# Side-chain replacements in a nanobody against ferrous iron transport protein A

The target is ferrous iron transport protein A from Curtobacterium, possibly just one domain of it.

Target sequence: MTDPDLPTTGPSQAALARARALAALDGAELGDRLVVRAHDGDGARDALGELTDRTADTVTIATRRGPVTVRRSDVVAAKPVPPPPPRRARRSEVEPSS

Its site consists of strands and adjoining loops, with many threonines and arginines among acidic and nonpolar residues. The binder is a nanobody, numbered sequentially along its chain.

Starting design: QVQLQESGGGLVQAGGSLRLSCAASAASISLLYMGWYRQAPGKERAAAAAASVGGNTYAADSVKGRFTISRDNAKNTVYLQMNSLKPEDTAVYYCAALPPSSFRRAYWGQGTQVTVSS

In silico complex, binder last:
């Protein structure tokens, strides 16, 4: 394949991504919107929303489905995101599951 | 397994004040993130205020300066003091609690209605 990033996802790149994520979380103000990717069992999960709490060990994100706490030790990546646009129907609203 | 019960909602005129209470049982709030969320008609639930275990607090921009969250660990209760209420604050207010582990389910109360008339 084009090697568009496979070698860059090795341990040193993952450590750099994690360091950048933790720095972004530490630099954020409460109320800032972020996406945080963190380990959840064998996989990873994203939390998208406003940062509402930050402790030495955790951050808490207010997502559309409610608050989500993520341990800093589980963080893989994070970055700021812009405020959501005015409410509109999105393609994701076709999900059949509740 | 924490159980949460909100109270203190009601009808109030714009400019008025209310204090909401969230009494917890079956677990101590001293180890939990506690938050107040609200859901206005036709809108998704959104965070209004939150209190960390360590005492730091958060308030959403739309309520900053008007709403103050506090906790009383001895009474196992969290409060939301709401001042200078506006019709836009009309919503069902929910208390939420979270343990400090990743991606655990939040515990929710049943909600208390706040209605602010102009």
């Amino acid at each position: 394949m084009t090697d568009p990033d496979l070698p860059t996802t090795g341990p040193s790149q993952a450590a750099l991504a994690r360091a950048r994520a933790l720095a972004a979380l530490d630099g954020a103000e409460l109320g800032d919107r972020l996406v945080v990717r963190a380990h959840d069992g064998d996989g990873a999960r994203d939390a998208l929303g406003e940062l509402t709490d930050r402790t030495a060990d955790t951050v808490t994100i207010a997502t559309r489905r409610g608050p989500v706490t993520v341990r800093r030790s589980d963080v893989v990546a994070a970055k700021p995101v812009p405020p959501p646009p005015p409410r509109r129907a999105r393609r994701s609203e076709v999900e059949p599951s509740s | 397994q924490v159980q949460l019960q909100e109270s203190g909602g009601g009808l109030v005129q714009a400019g008025g004040s209310l204090r909401l209470s969230c009494a917890a049982s079956a677990a101590s709030i001293s180890l939990l993130y506690m938050g107040w969320y609200r859901q206005a008609p036709g809108k998704e639930r959104a965070a209004a205020a939150a209190a960390s275990v360590g005492g730091n607090t958060y308030a959403a921009d739309s309520v900053k300066g008007r709403f103050t969250i506090s906790r009383d660990n001895a009474k196992n209760t969290v409060y939301l003091q709401m001042n200078s209420l506006k019709p836009e604050d009309t919503a069902v207010y929910y208390c939420a609690a979270l343990p400090p582990s990743s991606f655990r389910r939040a515990y929710w109360g049943q909600g208390t209605q706040v209605t602010v008339s102009s």

All structures, and all judgments of whether binding rises, falls or holds, are computed rather than measured. Each mutant is built on, and compared with, the best design so far, called the template.

## Mutant 1

Suppose p.Tyr33Thr and p.Phe103Leu are introduced into the binder. What happens to its binding?

Prediction: It probably weakens sharply, and the complex cannot be modelled reliably. In the template, Tyr33 in CDR1 hydrogen-bonds to target Thr52 and rests against Asp53, Thr60 and Pro67. Phe103 in CDR3 covers target Ala38, Asp40, Arg45, Val68 and Val70. Losing either ring could be responsible.

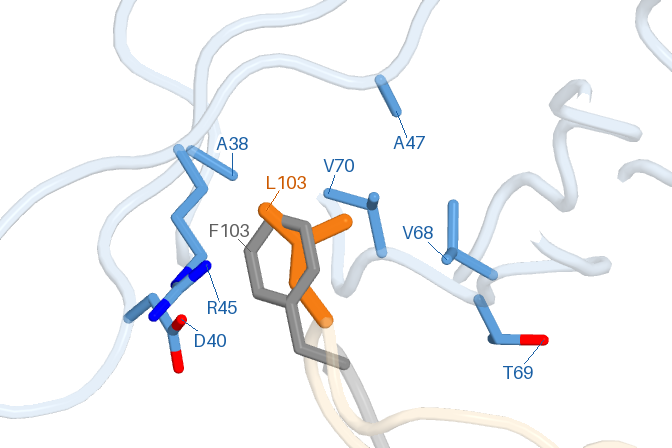
The p.Phe103Leu replacement near target Arg45, Val68 and Val70, with the old side chain gray, the new one orange and target residues blue. In every panel, a dashed line is a polar contact in that particular model; the description keeps to bonds found in a majority of the models.

## Mutant 2

What's the binding verdict on p.Tyr33Phe with p.Ser102Arg?

Prediction: Very unfavorable, with no dependable placement. Phenylalanine lacks the hydroxyl that bonds to target Thr52. Arginine replaces a small CDR3 serine that hydrogen-bonds to target Asp74 and the Arg71 backbone. Their effects cannot be separated.

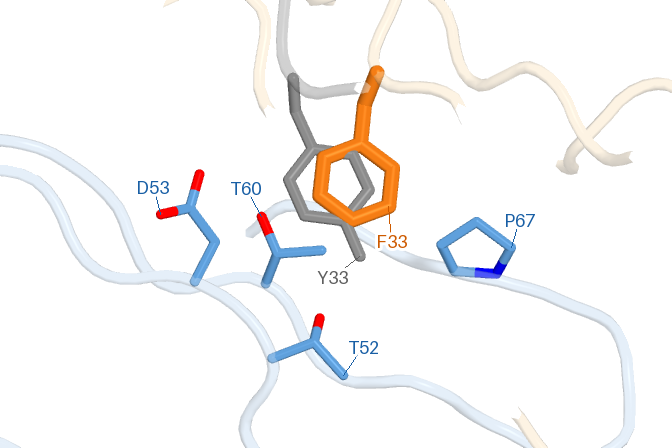
The p.Tyr33Phe replacement near target Thr52, Asp53, Thr60 and Pro67.

## Mutant 3

In which direction do p.Ser102Ala and p.Phe103Leu push binding?

Prediction: Steeply downward, leaving the binder's position uncertain. Alanine removes the serine's hydroxyl, while leucine offers the target's valines less surface than phenylalanine. Either may loosen CDR3.

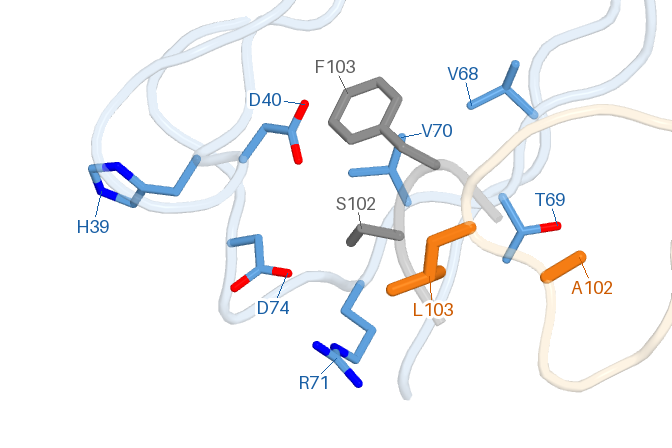
The p.Ser102Ala and p.Phe103Leu replacements near target Val68, Val70, Arg71 and Asp74.

## Mutant 4

Suppose p.Tyr58Leu is introduced alone. What happens?

Prediction: Binding likely becomes much weaker, and no convincing complex forms. Tyr58 in CDR2 lies against target Leu30, Gly31 and Thr52. Glycine leaves the backbone exposed, which may suit a flat ring better than a branched chain.

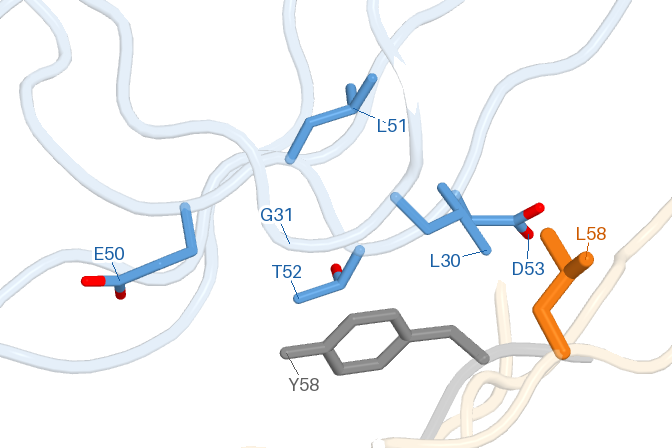
The p.Tyr58Leu replacement near target Leu30, Gly31 and Thr52.

## Mutant 5

What's the verdict on p.Tyr58Arg with p.Ser102Gln?

Prediction: Far weaker binding, without a trustworthy structure. Long, flexible side chains replace both the ring over target Gly31 and the short serine beside target Asp74. Neither can be singled out.

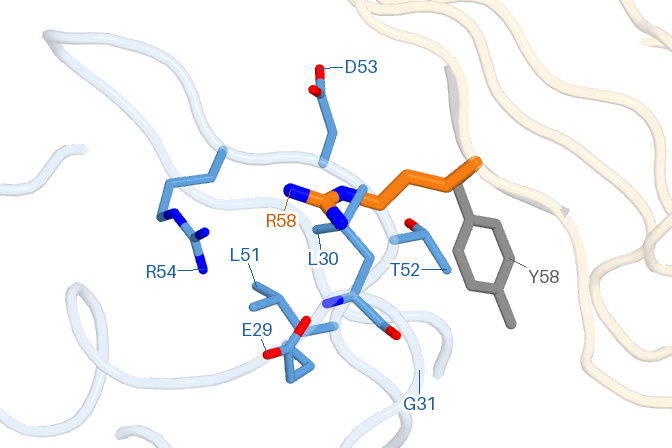
The p.Tyr58Arg replacement, laid onto the template's pose, near target Leu30, Gly31 and Thr52.

## Mutant 6

In which direction do p.Pro100Tyr and p.Phe103Glu push binding?

Prediction: Far downward, with the docking unresolved. Pro100 in CDR3 only grazes target Thr58, Thr69 and Arg71, but may shape the loop. Glutamate could also be a poor match for the target valines and Asp40 that Phe103 covers.

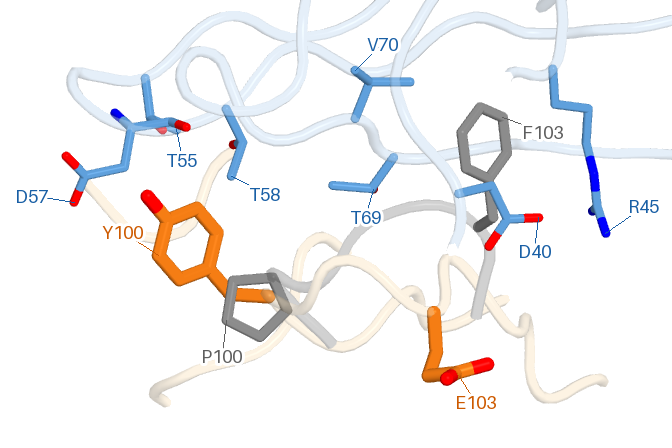
The p.Pro100Tyr and p.Phe103Glu replacements, laid onto the template's pose, near target Asp40, Thr58, Thr69 and Val70.

## Mutant 7

Suppose the binder carries p.Tyr58Gln. How does it fare?

Prediction: Binding probably drops greatly, and placement is again unreliable. Polar glutamine does no better than nonpolar leucine, suggesting that the target's Leu30, Gly31 and Thr52 patch favors tyrosine's broad ring.

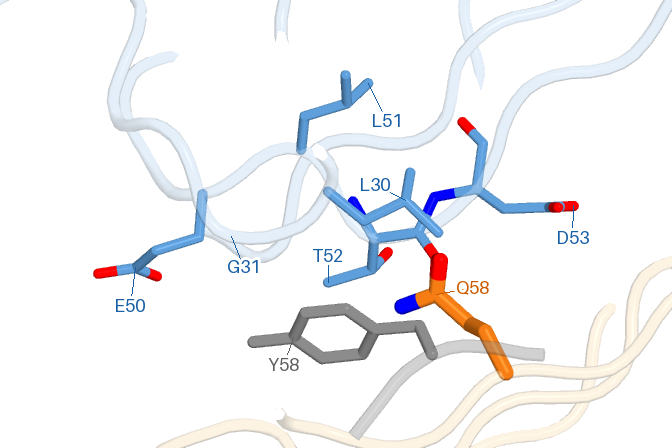
The p.Tyr58Gln replacement near target Leu30, Gly31 and Thr52.

## Mutant 8

What's the verdict on p.Ala50Asn with p.Ser102Tyr?

Prediction: Strongly unfavorable, with no settled binding mode. Ala50 in CDR2 just brushes target Thr52, and Ser102 sits against target Arg71 and Asp74. Both positions gain bulk, so crowding at either is plausible.

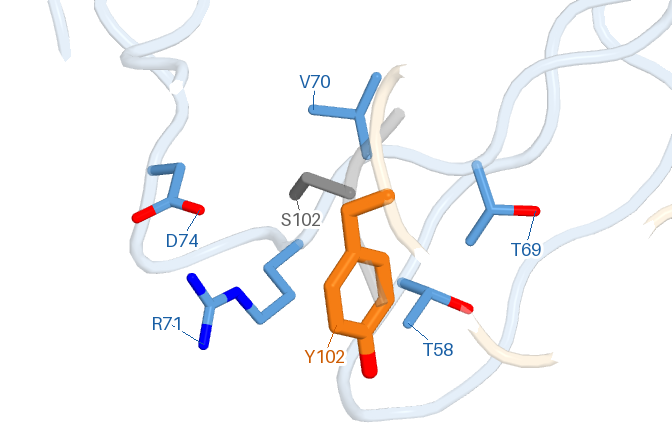
The p.Ser102Tyr replacement near target Arg71 and Asp74.

## Mutant 9

In which direction does p.Arg104Trp push binding?

Prediction: Upward. Arg104 in CDR3 has no lasting contact, whereas tryptophan spreads over target Arg45, Asp46, Ala47, Val68 and Val70. Its large ring probably suits these nonpolar side chains and the arginine's long stem. The binder shifts: Phe103 leaves target Ala38 and packs against Thr69 and Arg71, and Ser102 loses its hydrogen bonds. This mutant becomes the template.

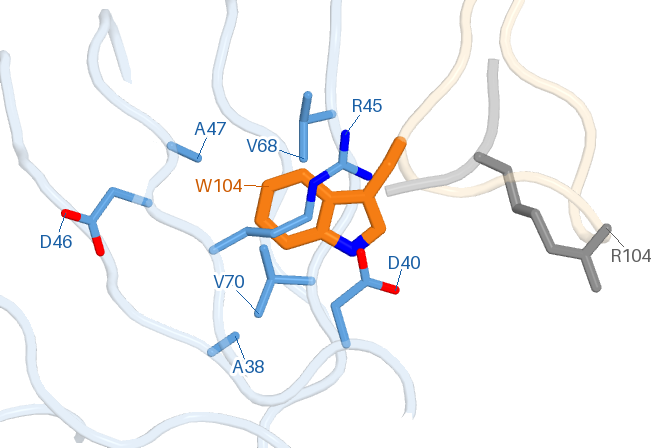
The p.Arg104Trp replacement near target Arg45, Asp46, Ala47, Val68 and Val70.

## Mutant 10

Suppose p.Tyr33Asn and p.Pro100Ala are introduced. What happens?

Prediction: Binding likely weakens greatly. Asn33 gives up tyrosine's contacts with target Thr52, Thr60 and Pro67 and merely skims Thr69. Position 100 has no stable contact before or after. Framework Tyr37 also loses its hold on target Thr63 and Gly66.

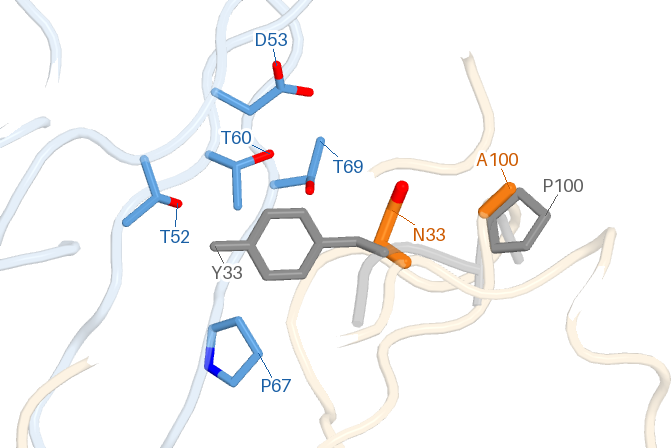
The p.Tyr33Asn and p.Pro100Ala replacements near target Thr52, Thr60, Pro67 and Thr69.

## Mutant 11

What's the verdict on p.Tyr33Asn with p.Leu98Ile?

Prediction: Much weaker binding, with no credible arrangement. Leu98 in CDR3 lies along target Pro67, Val68 and Thr69, and Tyr33 also meets Pro67. Changing both may unsettle this shared surface.

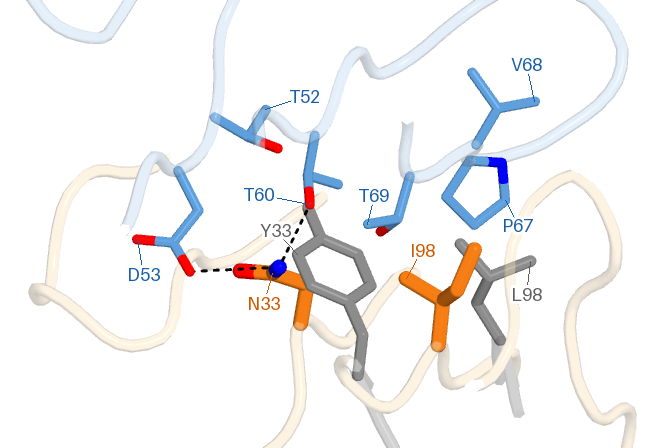
The p.Tyr33Asn and p.Leu98Ile replacements near target Pro67, Val68 and Thr69.

## Mutant 12

In which direction does p.Ala106Met push binding?

Prediction: Sharply downward, and the binder cannot be placed with confidence. Ala106 in CDR3 sits against target Pro67, where there is probably too little room for methionine.

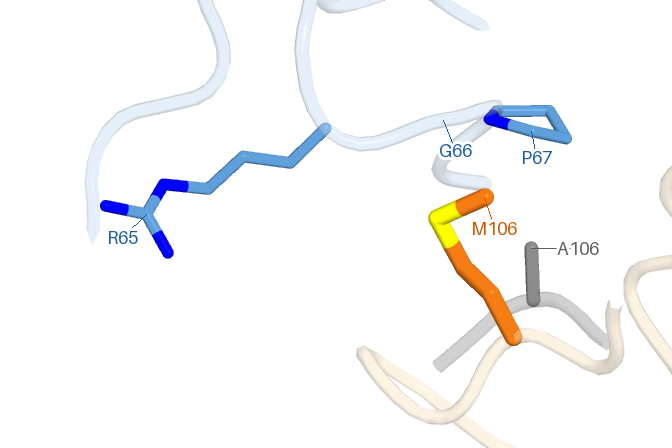
The p.Ala106Met replacement near target Arg65, Gly66 and Pro67.

## Mutant 13

Suppose p.Tyr33Asn is introduced by itself. What happens?

Prediction: Binding probably falls a long way. Asn33 hydrogen-bonds to target Thr69, and binder Ser52 and Asn56 gain bonds to target Asp53. In this template, these apparently cannot offset the loss of tyrosine's contacts and of the bond from binder Tyr37 to the target Thr63 backbone. This replacement alone could account for mutants 10 and 11.

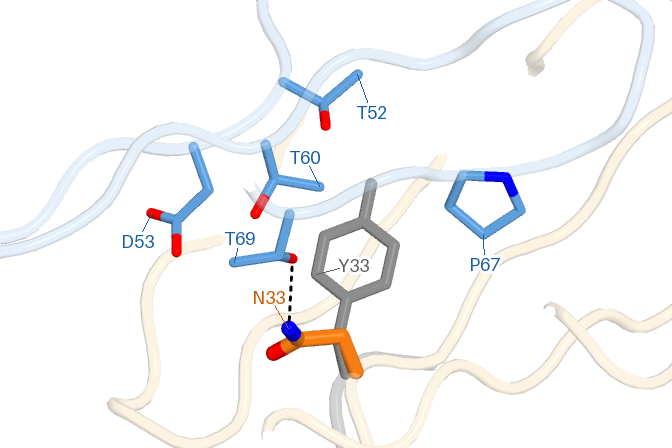
The p.Tyr33Asn replacement near target Thr52, Asp53, Thr60, Pro67 and Thr69.

## Mutant 14

What's the verdict on p.Tyr33His?

Prediction: Unfavorable, though less so than asparagine. Histidine packs against and hydrogen-bonds to target Thr60, but loses Thr52 and Pro67. CDR2 gains contacts with target Leu30, Thr52 and Asp53, while binder Tyr37 loses target Thr63, Tyr58 loses Leu30 and Ala96 loses Pro67. The smaller ring may be a partial stand-in for tyrosine.

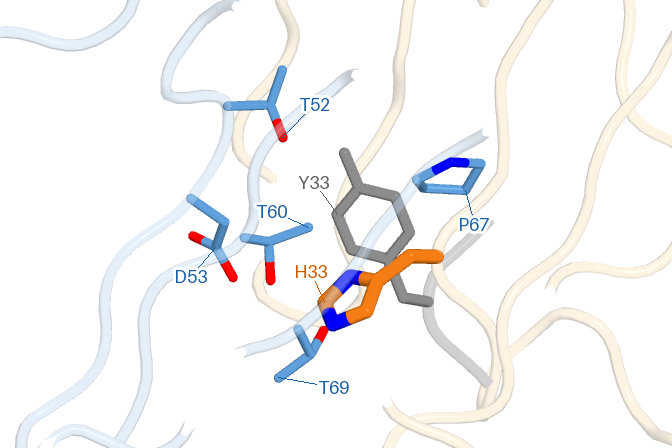
The p.Tyr33His replacement near target Thr52, Thr60 and Pro67.

## Mutant 15

In which direction do p.Gly54Asn and p.Phe103Gly push binding?

Prediction: Upward. Asn54 in CDR2 lightly touches target Thr55, where glycine had no persistent contact. Gly103 loses the ring's packing but keeps the backbone hydrogen bond with target Thr69, and binder Ser102 settles against target Arg71. The ring may be dispensable now that Trp104 covers the valines, though neither replacement can be credited alone. Both enter the template.

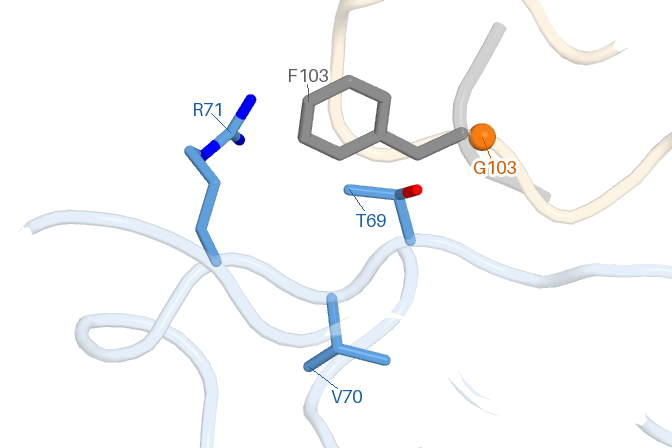
The p.Phe103Gly replacement near target Thr69, Val70 and Arg71.

## Mutant 16

Suppose p.Leu98Ile and p.Pro100Ala are introduced together. What happens?

Prediction: Binding likely improves. Ile98 keeps target Pro67 but loses leucine's packing on Val68 and Thr69, and Ala100 remains at the fringe of the site. Binder Trp104 extends to target Ala38 and Asp40, perhaps because the loop sits differently. The replaced residues' own contacts do not explain the gain. Both are carried forward.

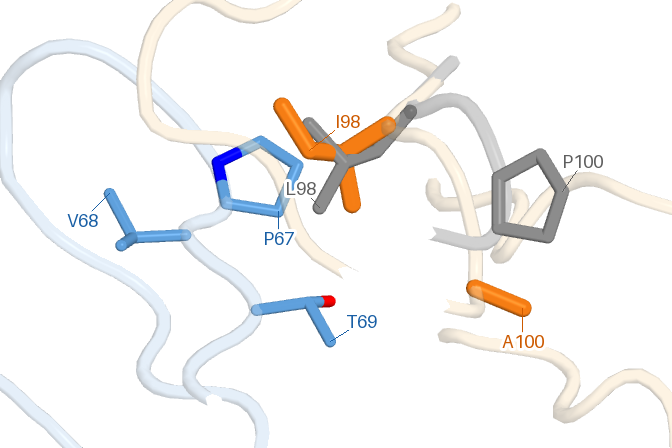
The p.Leu98Ile and p.Pro100Ala replacements near target Pro67, Val68 and Thr69.

## Mutant 17

What's the verdict on p.Tyr33Asn in this template?

Prediction: Favorable, with stronger binding. Asn33 trades tyrosine's contacts with target Thr52, Asp53, Thr60 and Pro67 for a hydrogen bond to Thr60. Binder Ala50 reaches target Thr52, Asn54 bonds to Asp53, and Asn56 meets Leu30. Binder Tyr58 loses target Leu30, Trp104 loses Asp40, and Trp108 loses Arg65.

Unlike in mutant 13, binder Asn54 is available and Tyr37 keeps its bond to target Thr63, which may explain the reversal. The replacement is kept.

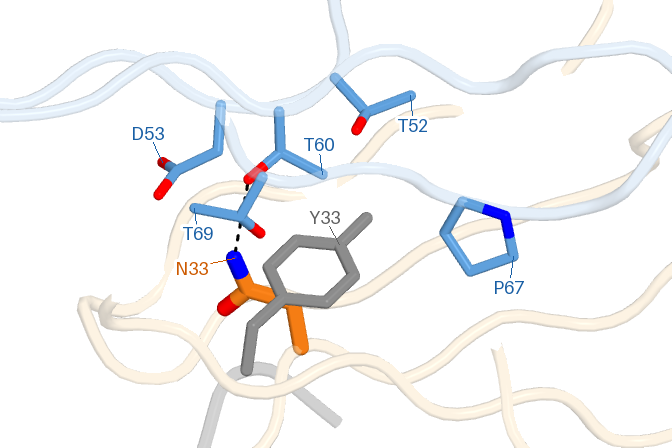
The p.Tyr33Asn replacement near target Thr52, Asp53, Thr60 and Pro67.

## The best design and what the target favors

Mutant 17 is the best overall, carrying p.Tyr33Asn, p.Gly54Asn, p.Leu98Ile, p.Pro100Ala, p.Phe103Gly and p.Arg104Trp. It is predicted to bind far better than the starting design, and its interface is modelled with confidence.

Final design: QVQLQESGGGLVQAGGSLRLSCAASAASISLLNMGWYRQAPGKERAAAAAASVNGNTYAADSVKGRFTISRDNAKNTVYLQMNSLKPEDTAVYYCAAIPASSGWRAYWGQGTQVTVSS

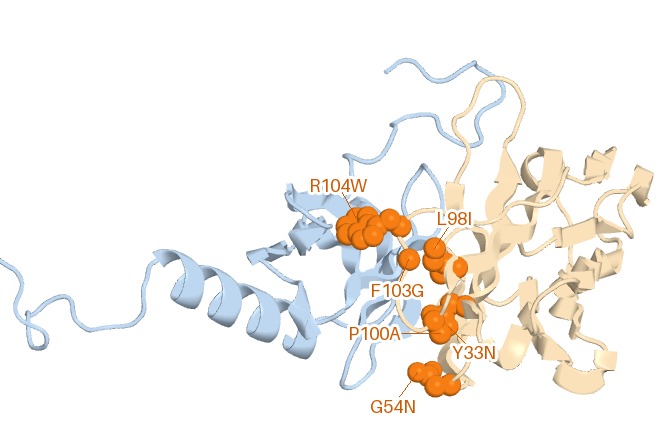
The final complex, with the target pale blue, the binder pale orange and side chains that differ from the start as orange spheres.

The predictions favor tryptophan at binder position 104, covering target Ala38, Arg45, Asp46, Ala47, Val68 and Val70. With it in place, glycine can serve at 103, pairing through its backbone with target Thr69. Target Gly66 and Pro67 are met by a close-fitting group of binder residues: Tyr37, Ala96, Ile98, Ala106 and Trp108. Framework Glu44 adds a salt bridge to target Arg64.

In CDR2, the predictions favor tyrosine at 58, over target Gly31, Glu50 and Thr52, and small polar side chains (Ser52, Asn54 and Asn56) around target Asp53. Position 33 depends on context: tyrosine is preferred in the earlier template, and asparagine, bonded to target Thr60, once CDR2 and CDR3 have changed.

The changes to avoid, on these predictions, are removing the ring at 58, adding bulk at 106, and shrinking 33 without those supporting replacements. Replacing Ser102 also calls for caution, although it is only ever changed alongside another residue.